# Pairing a minibinder with a thioredoxin strand

An exposed β-strand offers backbone hydrogen bonds, but water can satisfy those too. A binder has to align its own backbone while fitting the surrounding side chains. On this target, a thioredoxin family protein from Actinomycetes, they are largely nonpolar, with an arginine among them.

Target sequence: MRVELLVVPDCVNEDGALRLLRSSLDEVGLGKVSVNVVVIDSQSAAERHRFVGSPTILIDGVDPFAVTDAVPALACRMYPGGQGVPDGRELRHALKRAAAANHG

Starting minibinder, 73 residues: MKKFYIELFDKDGKKIPHHISSDAKSLTFLLPGKKVSSYPNHEFKSEKEAKKLAENAVKANPKYIKSYKIREV

Predicted starting complex, target first:
């Protein structure tokens, strides 16, 4: 399993997202999975990564919180509930689904 | 048939380009000085729903989003 955190420079929600990811991975029994932070600092990088806003979480290259018709851009992201990071229960569900898919 | 749209403003009173998800629960907004080809406008049928999301955007992002307006068409 590969977990990535995509952020813009000086993202105010980077630390919150990292803590959420670390605690969520530990809680679902994936404590050995590391989180790779990728900094998106140009429009071309946003387009290459299909990055629509900071922070974005990718699990095996897929954003579990993707919205349709989002446009790649150097932008900030507000998740449902008015938060700068996704819901922890939804994130743990996504991690469990990805872990199950890896076992076949 | 009244329709409502959100406008977001920075500290200088300039509009902030933003995209609202189709379920109206999430939002992305462009960082200062950045460009995007186009964000489609999200049409609200309820002023109350538009206001709730705009208020959440200001509250959650006080560094970038200072005020909002609801435009009726």
């Amino acid at each position: 399993m590969r977990v990535e955190l995509l952020v813009v420079p000086d993202c105010v929600n980077e630390d919150g997202a990292l803590r959420l990811l670390r605690s969520s991975l530990d809680e679902v029994g994936l404590g050995k999975v590391s989180v790779n932070v990728v900094v998106i600092d140009s429009q071309s990088a946003a387009e290459r990564h299909r990055f629509v806003g900071s922070p974005t979480i990718l699990i095996d290259g897929v954003d579990p919180f993707a919205v349709t018709d989002a446009v790649p851009a150097l932008a900030c992201r507000m998740y449902p509930g008015g938060q700068g990071v996704p819901d922890g229960r939804e994130l743990r569900h996504a991690l469990k689904r990805a872990a199950a898919a890896n076992h076949g | 048939m009244k329709k409502f749209y959100i406008e977001l403003f920075d500290k200088d009173g300039k509009k902030i380009p933003h995209h609202i998800s189709s379920d109206a629960k999430s939002l992305t907004f462009l960082l200062p000085g950045k460009k995007v080809s186009s964000y489609p406008n999200h049409e609200f049928k309820s002023e109350k729903e538009a206001k709730k999301l705009a208020e959440n955007a200001v509250k959650a992002n006080p560094k970038y989003i200072k005020s909002y307006k609801i435009r009726e068409v």

All structures and binding effects here are computed, not measured, and may be mistaken.

At the start, the binder's third strand pairs with the target: binder L27, F29 and the nearby loop residue L31 make backbone hydrogen bonds to target M78, C76 and L74, respectively. Each binder mutant is compared with its parent, the best design so far.

## The pairing strand and its neighbours

Would the binder bind better or worse after H19K and T28D?

Prediction: Better. On the binder's second strand, H19 only grazes target T68 to A70, whereas K19 rests against target V71. On the pairing strand, position 28 shifts its contact from target R77 to V52. The new charges may suit target D69 and R77, but neither substitution can be credited alone. Both carry forward.

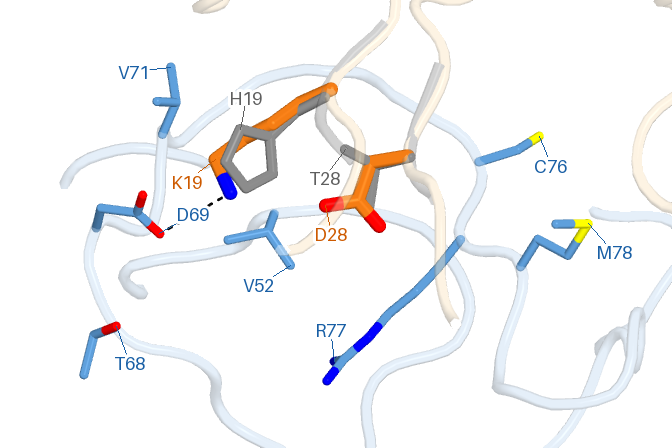
H19K and T28D near target V52, V71 and R77, with old side chains gray, new ones orange and target residues blue. Each close-up shows one of several predicted models, with close polar atoms joined by dashes; the text counts only contacts that most of the models share.

Does L30Y help or hurt?

Prediction: It hurts badly. L30, on the pairing strand, only brushes target A73, L74 and A75, yet tyrosine leaves the binder without a reliable placement. Perhaps the larger ring does not fit there.

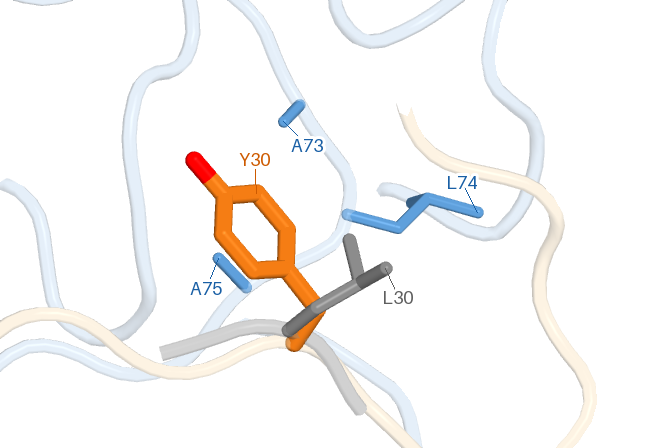
L30Y beside target A73, L74 and A75.

Is the S26V mutant worth synthesizing if my goal is tighter binding?

Prediction: Probably not; binding looks unchanged. In the loop before the strand, S26 touches target Y79 and P80, while valine meets target V67, R77 and P80. Binder D28 also gains a salt bridge to target R77, but the added contacts bring no clear benefit. S26 stays.

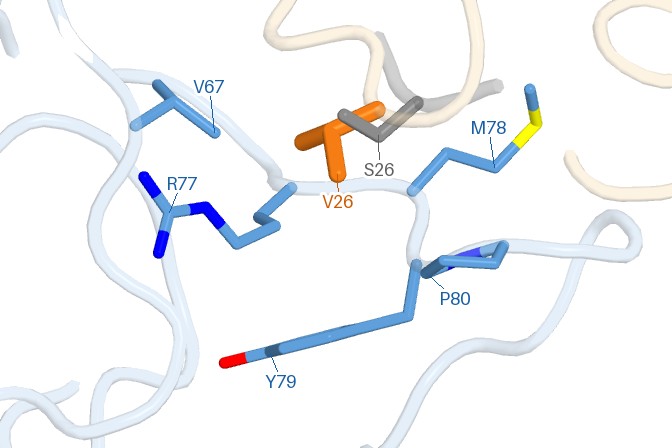
S26V with target V67, R77, Y79 and P80.

Would binding be better or worse after L31G and K34F?

Prediction: Much worse, apparently. In the parent's loop after the strand, L31 nestles against target V8, L74, A75 and C76, and K34 lies on target L74. The mutant has no dependable bound arrangement. Glycine removes a hydrophobic side chain and loosens the backbone, a plausible cause, though K34F may contribute.

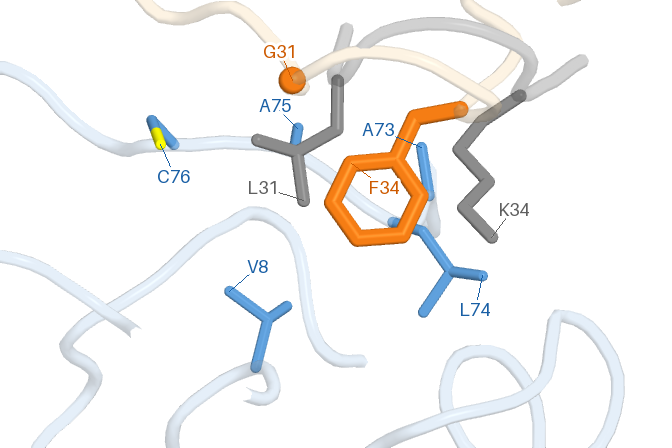
L31G and K34F, laid onto the parent's pose, near target V8 and A73 to C76.

Does D28Y help or hurt?

Prediction: It hurts. Tyrosine keeps aspartate's contact with target V52 and also reaches target V67 and R77. However, binder S26 leaves target Y79 and P80, and binder A60 leaves target G82. Making room for the ring seems to disturb the neighbouring interface.

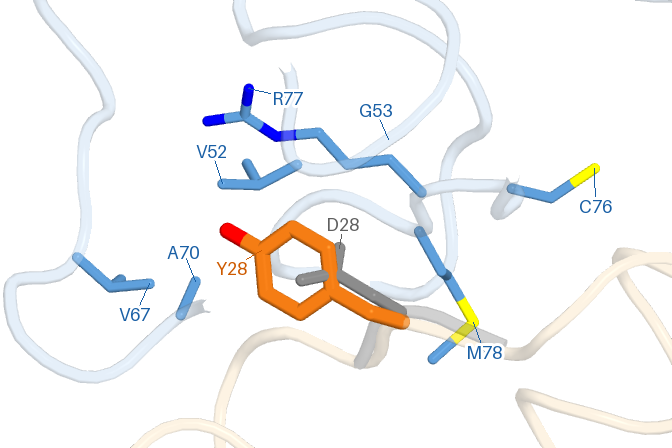
D28Y among target V52, V67, A70 and R77.

## The helix and the rim of the interface

Is N56D worth making for tighter binding?

Prediction: Yes, likely worth it. On the binder's helix, both asparagine and aspartate only skim target M78 and G82, so the contacts do not explain the gain. A longer-range effect of the negative charge is possible. D56 joins K19 and D28 in the parent.

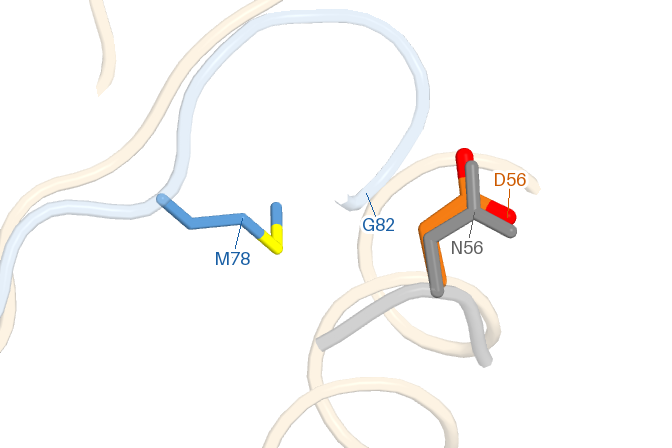
N56D near target M78 and G82.

Would the binder bind better or worse after L27Y and K66Y?

Prediction: Neither, it should be similar. Y27 keeps the backbone bond to target M78 and adds packing against it, while binder A57 loses its own contact there. Position 66, on the binder's fourth strand, makes no lasting target contact either way. Neither substitution is kept.

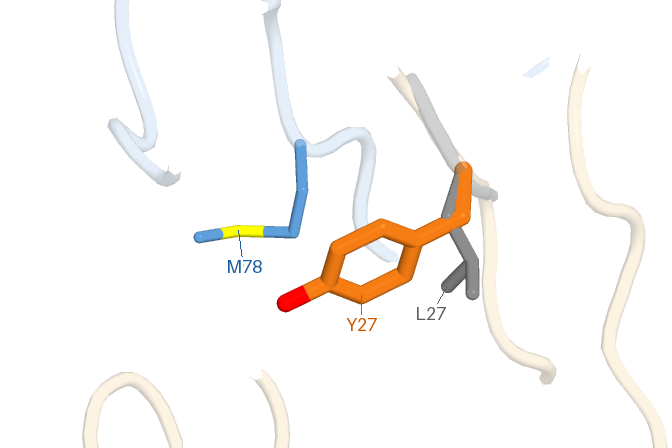
L27Y beside target M78.

Do L53I and D56E together help or hurt?

Prediction: Neither. These helix positions move from glancing to closer contact, I53 with target M78 and E56 with target G81. Both substitutions preserve the side chain's chemical character, which may be why little changes. The parent stands.

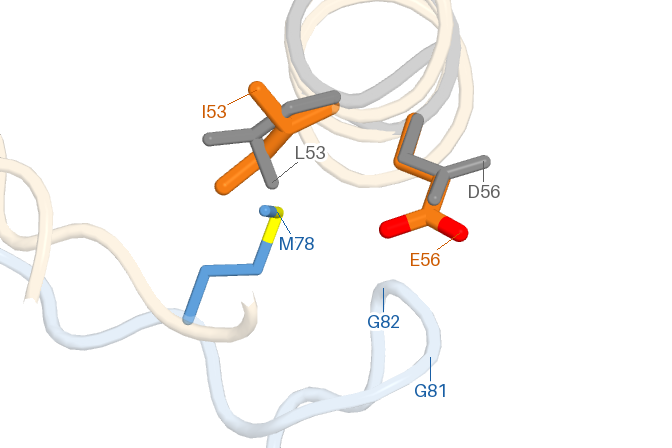
L53I and D56E with target M78, G81 and G82.

Is S38Y worth synthesizing for a tighter binder?

Prediction: Probably not; binding looks about the same. This binder loop position hardly reaches target V71 as serine or as tyrosine, so the ring appears to find little surface to cover. S38 stays.

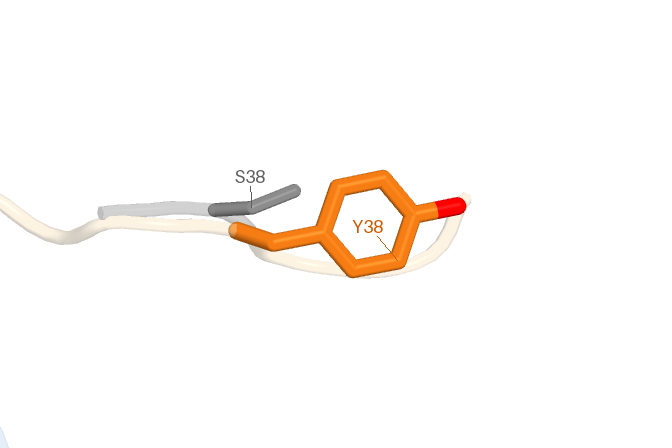
S38Y, with no target residue close enough to be drawn.

## The centre of the strand and the adjoining loop

Would binding be better or worse after F29Y and K34N?

Prediction: Far worse. Y29 retains phenylalanine's backbone bond and packing with target C76, and N34, like lysine, touches target L74. Elsewhere, binder V36 loses target A73 and contacts around target M78 reshuffle, which hardly explains so large a drop. Burying tyrosine's hydroxyl could be costly, but the two substitutions cannot be separated.

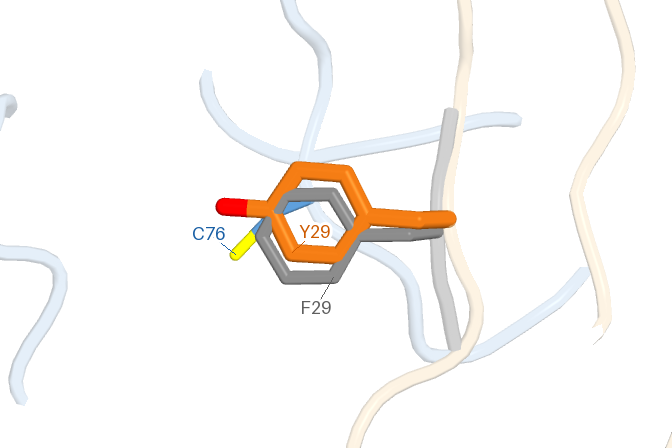
F29Y beside target C76.

Does L30A help or hurt?

Prediction: It hurts. Alanine still brushes target L74 and A75 but loses leucine's faint touch on target A73. Since tyrosine also fares poorly here, leucine may be the size that supports the binder's local structure, despite its scant target contact.

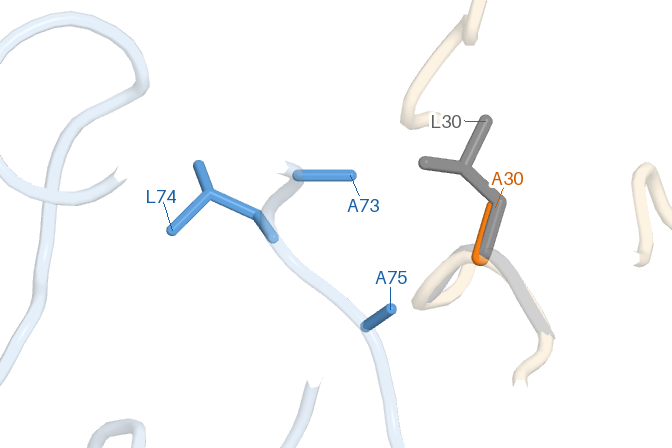
L30A beside target A73, L74 and A75.

Is the D28W mutant worth making if I want tighter binding?

Prediction: No, it probably binds much worse. Tryptophan extends beyond aspartate's partner, target V52, to target V67, A70 and R77. As with D28Y, binder S26 loses target Y79 and P80, and now binder L31 also loses target A75. The bigger ring appears to cause a bigger disturbance.

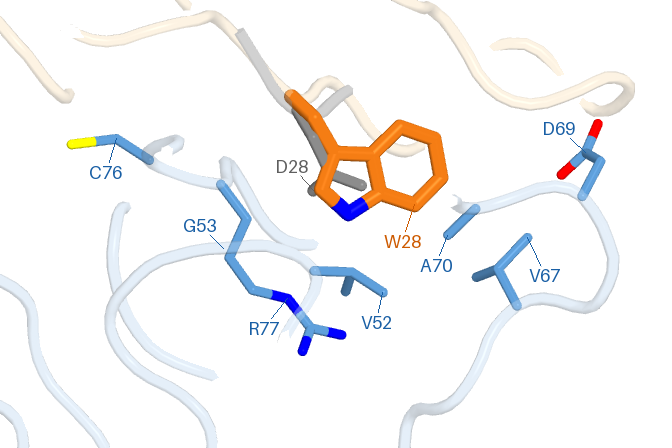
D28W among target V52, V67, A70 and R77.

Would the binder bind better or worse after L27K and F29H?

Prediction: Much worse, apparently. In the parent, these positions hydrogen-bond through the backbone to target M78 and C76; the mutant has no convincing docked position. More polar side chains may suit these sulfur-containing neighbours poorly or unsettle the strand. Either substitution could be responsible.

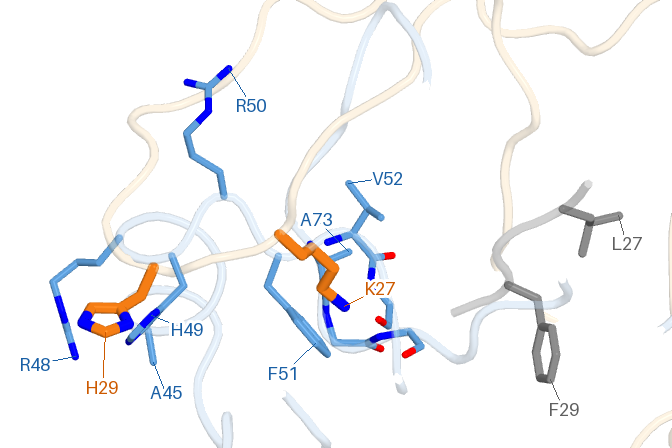
L27K and F29H, laid onto the parent's pose, with target R48 to G53 and A73 to A75.

Does D28P help or hurt?

Prediction: It hurts greatly. Proline retains only a light touch on target V52. Binder K25 and S26 lose target P80, and binder K19 loses target V71, although S26 gains a hydrogen bond to target R77. Proline lacks a backbone NH and restricts rotation, so it probably distorts the strand.

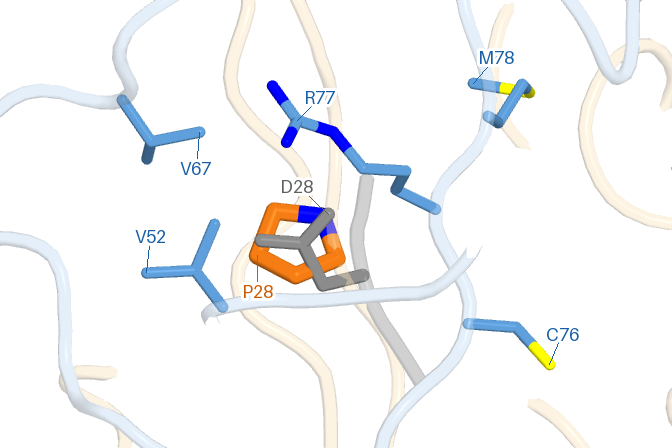
D28P near target V52, C76, R77 and M78.

Is a mutant with F29D and L31K worth synthesizing for tighter binding?

Prediction: No, it probably binds far worse. The parent's F29 covers target C76, and its L31 covers target V8, L74 and A75. With both charged, no trustworthy complex emerges. The cost of stripping water from charges against a nonpolar patch is a likely reason, though each substitution's share is unknown.

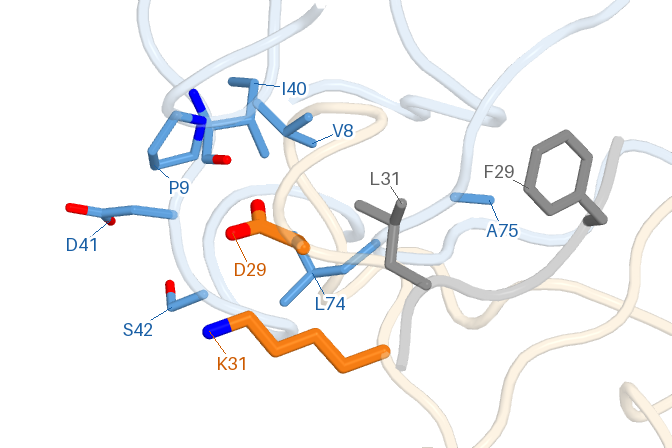
F29D and L31K, laid onto the parent's pose, near target V8, P9, L74 and A75.

Would binding be better or worse after L31S?

Prediction: Far worse. Serine could in principle keep the backbone bond to target L74, but it is too small and polar to replace leucine against target V8, L74 and A75. The binder's placement becomes uncertain with this substitution alone, suggesting that the leucine side chain is an anchor.

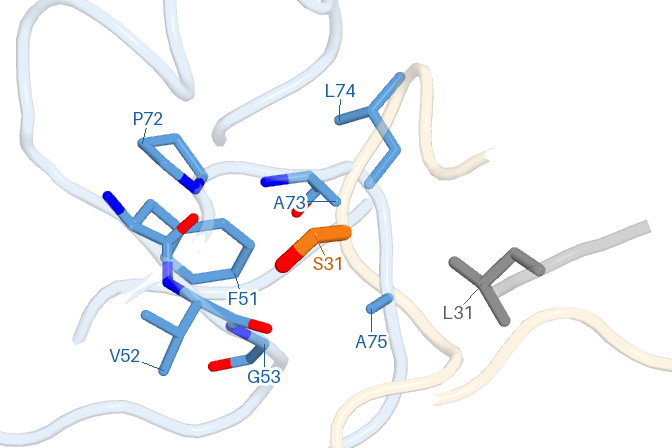
L31S, laid onto the parent's pose, with target F51 to G53 and P72 to A75.

## The whole interface

The best design carries H19K, T28D and N56D. It is predicted to bind better than the start, with a confidently modelled interface.

Final sequence: MKKFYIELFDKDGKKIPHKISSDAKSLDFLLPGKKVSSYPNHEFKSEKEAKKLAEDAVKANPKYIKSYKIREV

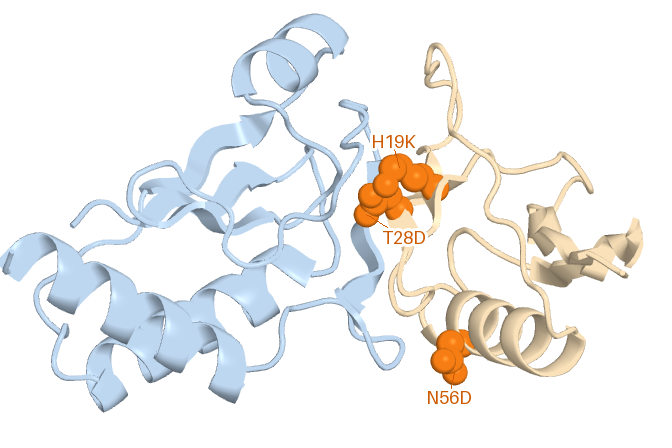
The final complex, with the target pale blue, the binder pale orange and side chains that differ from the start as orange spheres.

The predictions favor backbone pairing of binder positions 27, 29 and 31 with target M78, C76 and L74, supported by nonpolar side chains. Leucine is preferred at binder positions 30 and 31. Phenylalanine at 29 looks worth keeping, though it is only changed alongside other residues, and 27 appears to accept leucine or tyrosine.

Around this core, they favor lysine at binder position 19, which in the final model hydrogen-bonds to the backbone of target T68 and D69, together with a compact aspartate at 28. An acidic residue suits binder position 56.

They disfavor large rings or proline at binder position 28, tyrosine or alanine at 30, and loss of the hydrophobic side chain at 31. Extra contacts alone do not improve predicted binding, especially when they displace existing ones along the strand.